Q: The target is a fibrinogen C-terminal domain-containing protein from oysters (Ostreidae), with this sequence: MTTKHGGWTVIQRRVNGSVDFNNNWAEYKNGFGFADHEYWIGNDMLHRLTSQKPQELRVDMERFNGEKAYAVYSRFAVGDESSKYKLEVNGYSGNAGDSLDFHNNMKFSTPDEDNDSDSSRSCATKYRSGWWFNSCSHTKPNGQYTDSEKTGYEFVTWKLWKNSWISLKSIKLMICPRD

The starting binder is this nanobody: EVQLQASGGGLVQAGGSLRLSCAASGRTSSLKAAAWFRQAPGKEREFVTAINLIDGSTSYTDSVKGRFTISRDNAKNTVYLEMNSLKPEDTAVYYCATMRIVLGTRARNPELWLYWGQGTQVTVSS

A model of the two together, with the target as the first chain:
């Protein structure tokens, strides 16, 4: 999976809603979907890739009206399962706004394993996805996919782009070894 | 976790055959893909072949098509590489790998494989 910017590895992709992202811990640990279109690479693989070499993260997104934006993070790392796949994400640049800052240092949660910052509810159950939930999110790449632009917390969103919860036509997360 | 044991390597004359085995142990129930890679001295690890463990579909690098066959025995958690018409350029350490998602065309990227065996040496003399 190579973009115009070189040897990026796609770790997650949403484009048409063909794969169900409402999955439990085991599925998010192992990965699911199809690497050629919609998928989640798996939290064990994310840990391996980001622990072997420092990784940069790029997020590309597109609205249904054709507008595009991106975010780049010079540091992206995912802890092992015993850490609950804790997220480290720093060094923002780009034009989409830094929606991942809210998720830095959060543990991964799924509907069957609540590790979020909300002591009263499960964000993963409520938003039907696995993610590094805080209480709850500023971005949900694994949220509910829609076939047209809608507004809602539960959807595939990047809040700081347009300061809104508009559902995205596509989103893609990619990593590349940092020099 | 998953441990992979590759075996069956050795020294063979050009035109000969070898069969490699890759036995998986541990938490194998959700493995969905397997592959063979090889690495010659001083070279990068390169893709040889892959198999989808669910539907049995296969892919091969061009230089081995018609000569190598990947197969599986899901009951034994074992993947095989039948190598025929071996050439000196097939000399390498052969590594098996597995993964828990369907990789499709991405199978050629060694960075997407989660579990790796130690490798087995294949040497083809002229």
């Amino acid at each position: 999976m190579t973009t115009k910017h070189g040897g990026w590895t796609v770790i997650q992709r949403r484009v048409n809603g063909s794969v169900d992202f409402n999955n439990n811990w085991a599925e998010y640990k192992n990965g699911f979907g199809f690497a050629d279109h919609e998928y989640w690479i798996g939290n064990d693989m994310l840990h391996r890739l980001t622990s072997q070499k420092p990784q940069e993260l790029r997020v590309d997104m597109e609205r249904f009206n054709g507008e595009k934006a991106y975010a780049v993070y010079s540091r992206f790392a995912v802890g092992d399962e015993s850490s609950k796949y804790k997220l480290e994400v720093n060094g923002y640049s780009g034009n989409a706004g830094d929606s991942l800052d809210f998720h830095n240092n959060m543990k991964f949660s799924t509907p069957d394993e609540d590790n979020d910052s909300d002591s009263s509810r499960s964000c993963a159950t409520k938003y039907r996805s696995g993610w590094w939930f805080n209480s709850c999110s500023h971005t949900k790449p694994n949220g509910q996919y829609t076939d047209s632009e809608k507004t809602g917390y539960e959807f595939v969103t990047w809040k700081l782009w347009k300061n809104s919860w508009i559902s995205l036509k596509s989103i893609k997360l990619m990593i590349c070894p940092r020099d | 976790e998953v441990q992979l044991q590759a075996s069956g390597g050795g020294l063979v004359q050009a035109g000969g055959s070898l069969r490699l085995s890759c036995a998986a142990s541990g938490r194998t129930s959700s493995l969905k893909a397997a592959a063979w890679f090889r690495q010659a001295p001083g070279k990068e690890r390169e893709f040889v072949t892959a198999i989808n463990l669910i539907d049995g579909s296969t892919s091969y690098t061009d230089s081995v098509k018609g000569r190598f066959t990947i197969s599986r025995d899901n009951a034994k958690n074992t993947v095989y590489l039948e190598m025929n018409s071996l050439k000196p350029e097939d000399t390498a350490v052969y590594y098996c790998a597995t993964m828990r998602i369907v990789l499709g065309t991405r199978a050629r990227n060694p960075e997407l494989w989660l579990y790796w065996g130690q490798g087995t040496q294949v040497t083809v003399s002229s």

How does it sit?

A: All structures and binding outcomes here are computed, and none comes from an assay. Numbering runs sequentially along each chain, without an antibody scheme.

The nanobody's CDR3 loop lies across target loop residues G31 to I41 and the neighbouring helices. Its I101 packs on target G31, F32 and Y39, while V102 rests on target F34 and hydrogen-bonds to A35, backbone to backbone. Binder T105 and R106 engage target D36, and binder M99 and L114 lean on target M45.

Q: If I introduce V102I and G104D into CDR3, does predicted binding go down?

A: Yes, it drops sharply, with no reliable pose. Isoleucine enlarges the side chain resting on target F34, and aspartate puts negative charge where glycine grazed target D36. Repulsion is plausible, but either replacement could be responsible.

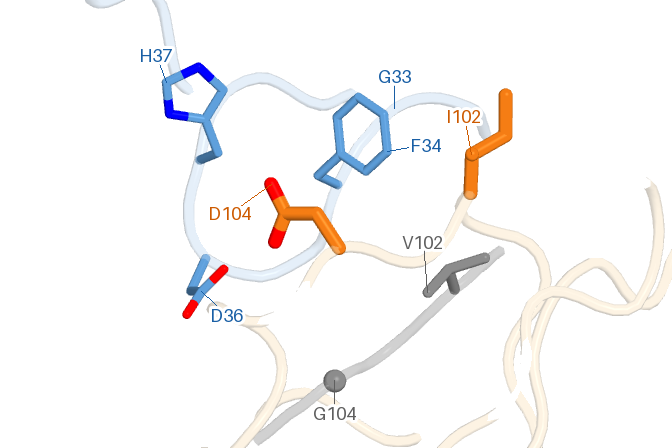
V102I and G104D near target G33, F34, D36 and H37, with old side chains gray, new ones orange and target residues blue. In every panel, a dashed line is a polar contact in that particular model; only those that persist from model to model count as bonds in the text.

Q: Assess whether the L103I variant is likely to gain or lose affinity.

A: Likely to lose a great deal. Leucine only brushes target A35 and D36, yet with isoleucine the complex cannot be placed confidently. Branching next to the backbone may disturb the loop's shape.

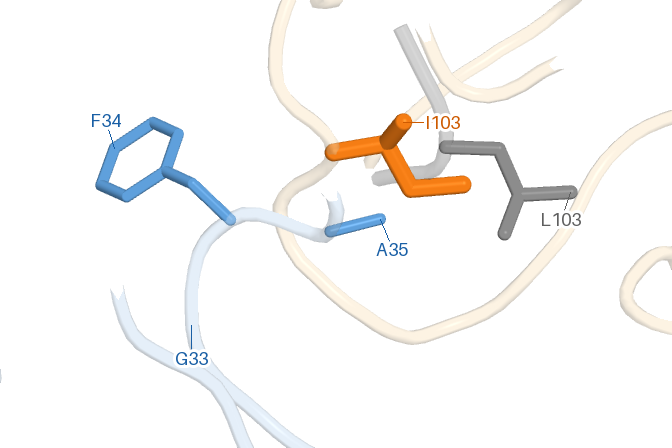
L103I beside target G33, F34 and A35.

Q: What's the verdict on I101L with N109P?

A: Unfavourable, with much weaker predicted binding and no dependable pose. Leucine reshapes the side chain packed on target G31, F32 and Y39, while proline constrains the backbone near target T9. Their effects cannot be separated.

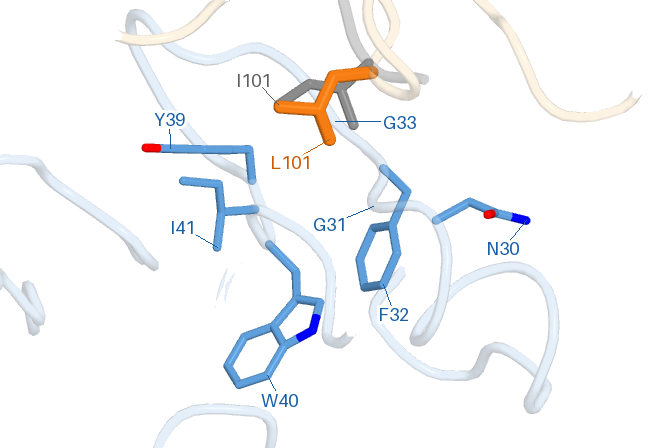
I101L among target G31, F32, Y39 and I41.

Q: Does G104H favour binding or disfavour it?

A: It strongly disfavours it in the prediction, leaving the pose unresolved. Glycine hardly meets target D36, so its value may lie in its small size or the backbone angles it allows.

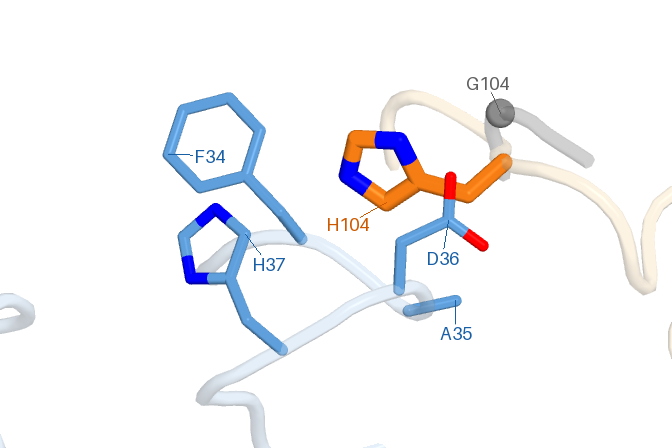
G104H, laid onto the earlier pose, near target F34, A35, D36 and H37.

Q: Real talk, is L103M bad news for binding?

A: No, it's neutral news: predicted binding is about the same. Methionine skims target A35 and D36 as leucine does, and binder V102 gains a backbone hydrogen bond to target G33. An unbranched, flexible chain seems tolerated, but the starting nanobody remains the working design.

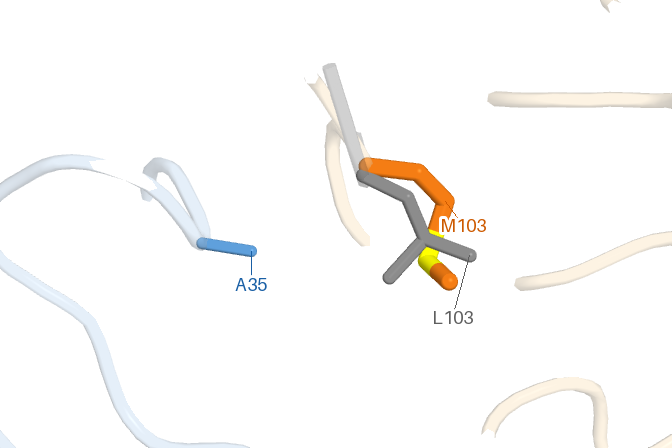
L103M next to target A35.

Q: How would you characterise the impact of N109R and P110Q on the bound state?

A: The modelled bound state is greatly destabilised, with no trustworthy placement. Binder N109 only grazes target T9 and P110 has no steady contact, so lost contacts explain little. Removing proline may loosen CDR3, or arginine may fit poorly.

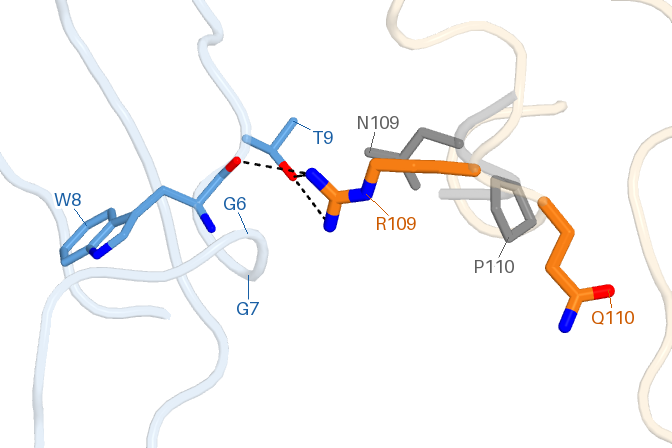
N109R and P110Q near target G6, G7, W8 and T9.

Q: If I introduce L114W, does predicted binding go down?

A: Yes, it drops. Tryptophan keeps leucine's packing on target D44 and M45, and adds packing and a backbone hydrogen bond with target R48. Those contacts don't explain the loss, though the rigid ring may be awkward against this helix.

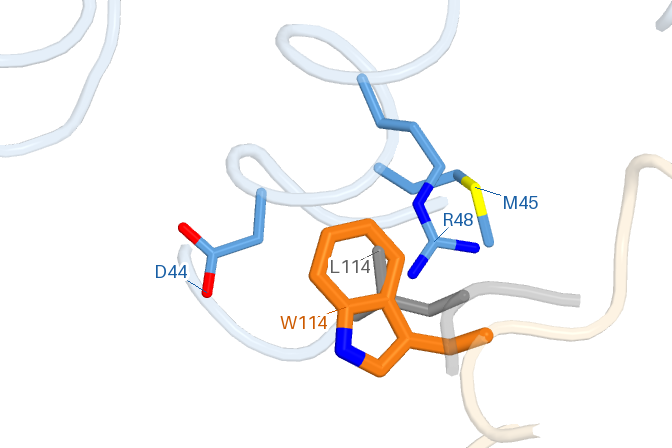
L114W against target D44, M45 and R48.

Q: Is the variant with S30M and L112I likely to gain or lose affinity?

A: Likely to lose heavily, and its pose is uncertain. S30, in the binder's CDR1, lightly touches target N30, while L112 in CDR3 brushes target T9, I41 and M45. Such faint contacts don't reveal whether the longer chain or the shifted branch matters more.

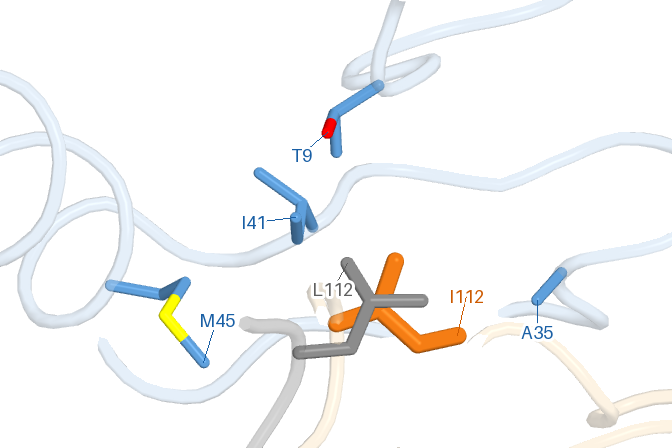
L112I near target T9, A35, I41 and M45.

Q: What's the verdict on I101V?

A: Favourable: predicted binding improves. Valine keeps the packing on target G31 and Y39, though the F32 contact drops out in this model. Being one carbon smaller with the same branch point, it may settle more comfortably against the target loop. I101V joins the working design.

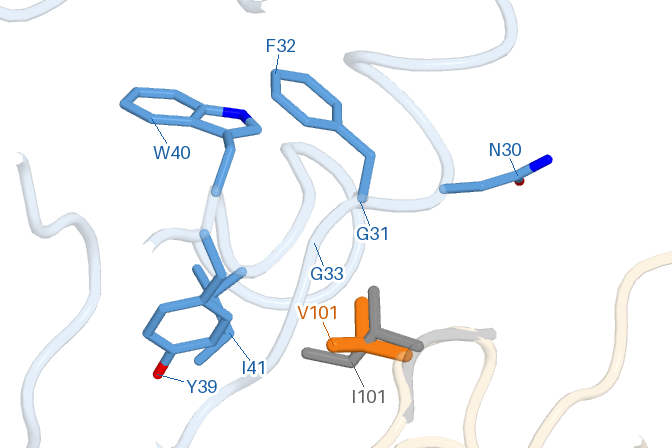
I101V among target G31, F32, Y39 and I41.

Q: Do R100E and R106K together favour binding or disfavour it?

A: They heavily disfavour it in the model, and no convincing pose emerges. Glutamate reverses the charge of a residue packed on target N30. Lysine keeps the positive charge where arginine packs on target A35, close to target R13. The reversal is the more drastic change, but this pair cannot isolate it.

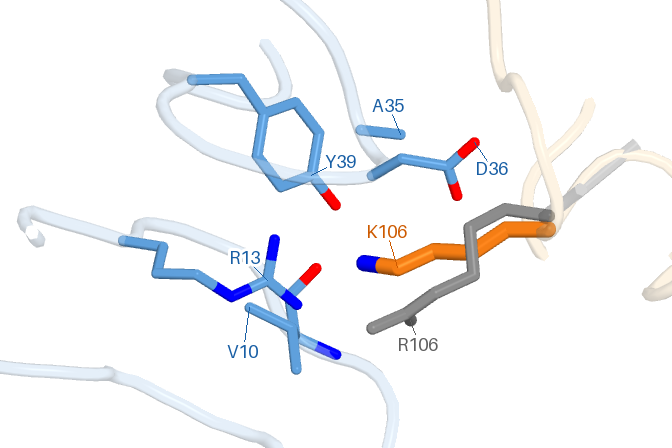
R106K, laid onto the earlier pose, near target R13, A35, D36 and Y39.

Q: Is R106F with L114R bad news for binding?

A: Yes, predicted binding suffers badly. Phenylalanine still packs on target A35 but cannot pair with nearby D36. Arginine at 114 keeps the packing on target M45 and the working design's backbone hydrogen bond to R48, but loses D44 and brings positive charge close to R48. That repulsion may contribute, despite a new backbone bond from binder W113 to the same target arginine.

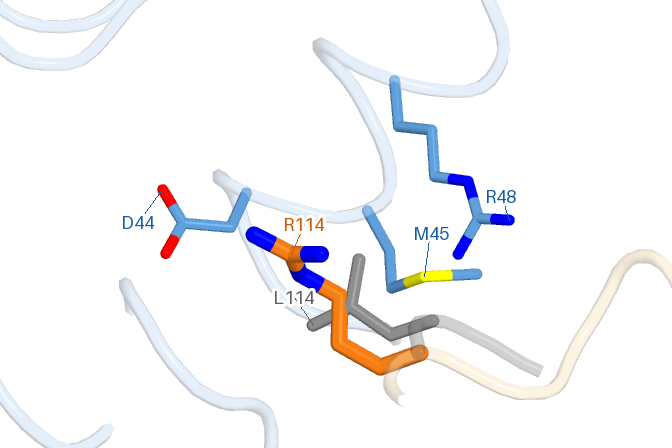
L114R against target D44, M45 and R48.

Q: How does L103F affect the bound state?

A: It is predicted to be severely destabilised, with no settled pose. A rigid ring replaces leucine's glancing contact with target A35 and D36. Since methionine is tolerated, shape seems to matter here more than hydrophobicity alone.

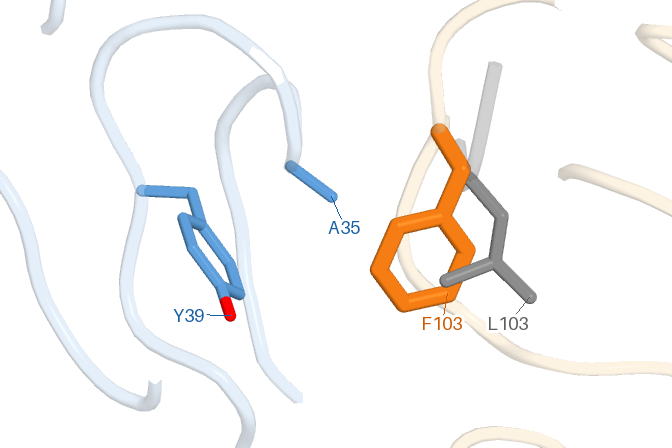
L103F near target A35 and Y39.

Q: If I introduce V101P, does predicted binding go down?

A: Yes, steeply, and the model finds no secure placement. Valine packs on target G31 and Y39. Proline removes a backbone NH and restricts the chain, which may misalign neighbouring V102 and its backbone pairing with the target.

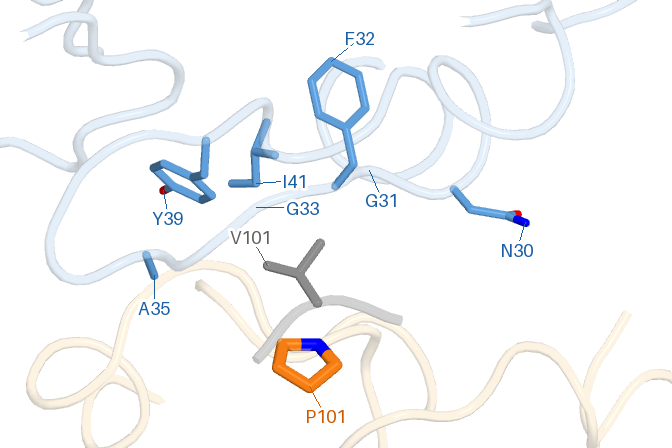
V101P, laid onto the earlier pose, among target G31, F32, A35 and Y39.

Q: Assess whether the R100D variant is likely to gain or lose affinity.

A: Likely to lose a lot, with no reliable pose to replace arginine's packing on target N30. Together with the glutamate variant, this suggests that negative charge is unwelcome at this position.

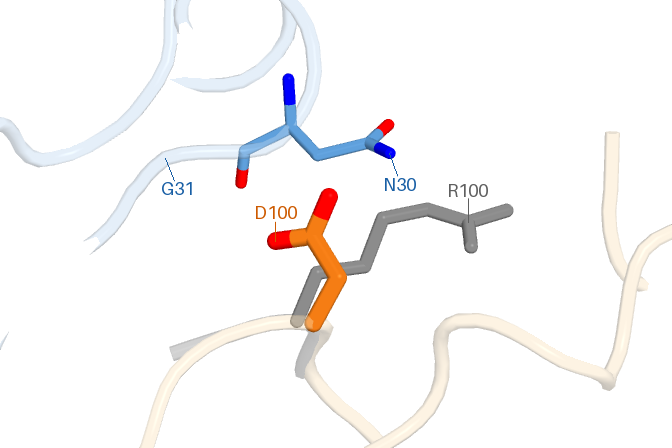
R100D, laid onto the earlier pose, beside target N30 and G31.

Q: What's the verdict on R100S?

A: Favourable, with stronger predicted binding. Serine still packs on target N30, and backbone hydrogen bonds appear from binder V102 to target G33 and from binder W113 to target R48. Arginine's charge seems dispensable, and a small neutral residue may let the loop seat better. R100S is carried forward alongside I101V.

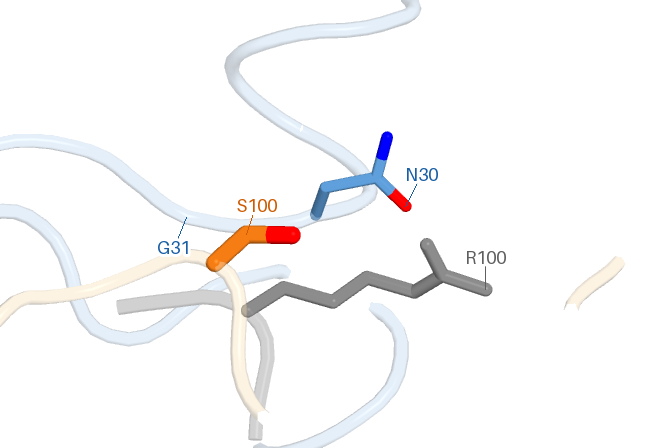
R100S beside target N30 and G31.

Q: Do G104V and Y115K favour binding or disfavour it?

A: They disfavour it markedly in the prediction, leaving the pose in doubt. Valine replaces the glycine skirting target D36, and lysine replaces a ring that just reaches target N30. Losing glycine again is suspect, but Y115K may contribute.

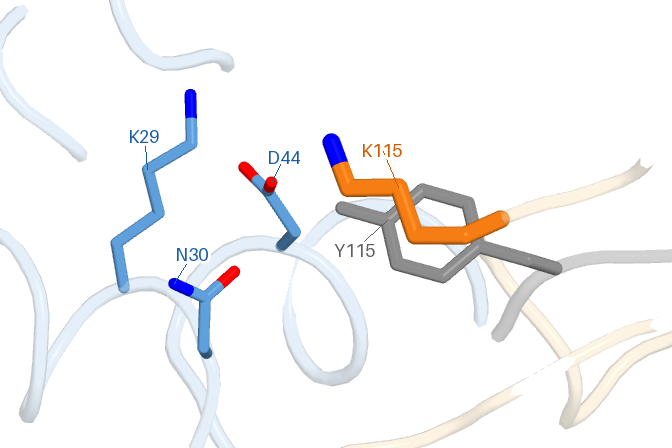
Y115K near target K29, N30 and D44.

Q: Is R106K with L114M bad news for binding?

A: No, good news: predicted binding rises. Lysine keeps the packing on target A35, no longer sits close to target R13, and restores a salt bridge to D36 that the starting arginine made but the working design lacks. Methionine keeps leucine's contacts and extends its packing to target R48, perhaps adapting to the helix better than tryptophan.

Neither earns the credit alone, and both enter the working design. This also makes R100E the likelier cause of the earlier loss with R106K.

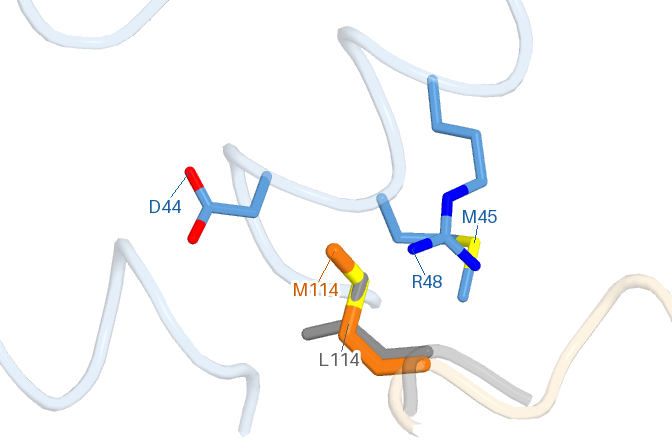
L114M against target D44, M45 and R48.

Q: How would you characterise the impact of S100Y and L103V on the bound state?

A: The computed bound state is strongly destabilised. Tyrosine still packs on target N30 and valine still grazes target A35 and D36, but binder M99 loses its packing on target I41, and binder V101 its packing on target A35. Bulk at 100 or branching near the backbone at 103 may shift the loop.

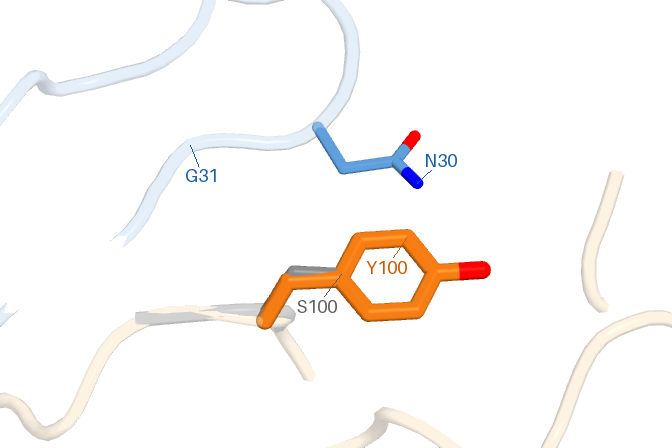
S100Y beside target N30 and G31.

Q: Which design comes out best overall?

A: The one carrying R100S, I101V, R106K and L114M, which has a confidently modelled interface and is predicted to bind far better than the start. Its sequence is: EVQLQASGGGLVQAGGSLRLSCAASGRTSSLKAAAWFRQAPGKEREFVTAINLIDGSTSYTDSVKGRFTISRDNAKNTVYLEMNSLKPEDTAVYYCATMSVVLGTKARNPELWMYWGQGTQVTVSS

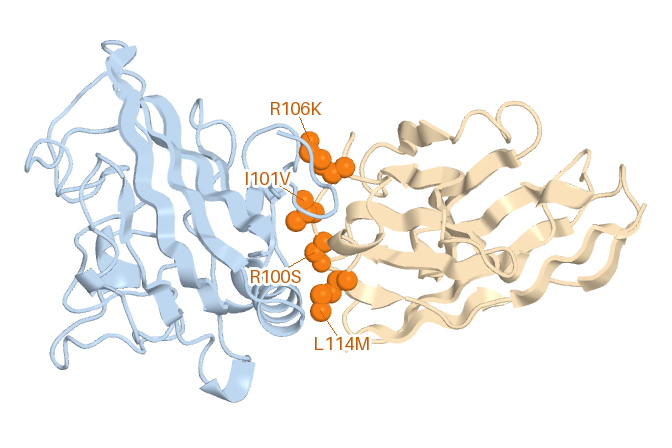
The whole final complex, target pale blue and binder pale orange, with side chains that differ from the start as orange spheres.

Q: What does this target want from a binder?

A: The predictions favour a CDR3 that lies closely along the target loop. In the best design, small, neutral S100 meets target N30, and compact V101 packs on target G31, F32, F34, A35 and Y39. Binder V102 rests on target F34 and pairs its backbone with G33 and A35. Target D36 takes hydrogen bonds from the binder's T105 and a salt bridge from its K106.

At the target helix, flexible hydrophobic chains are favoured: binder M99 covers target I41 and M45, and binder M114 covers target D44, M45 and R48. The binder's backbone at 113 and 114 also hydrogen-bonds to that arginine.

The predictions argue against acidic residues at binder position 100, proline at 101, isoleucine or phenylalanine at 103, and tryptophan at 114. Arginine at 114 and tyrosine at 100 are suspect, though seen only in paired replacements. Leucine or methionine at 103 and glycine at 104 look safest, since even positions that hardly meet the target may shape the loop that does.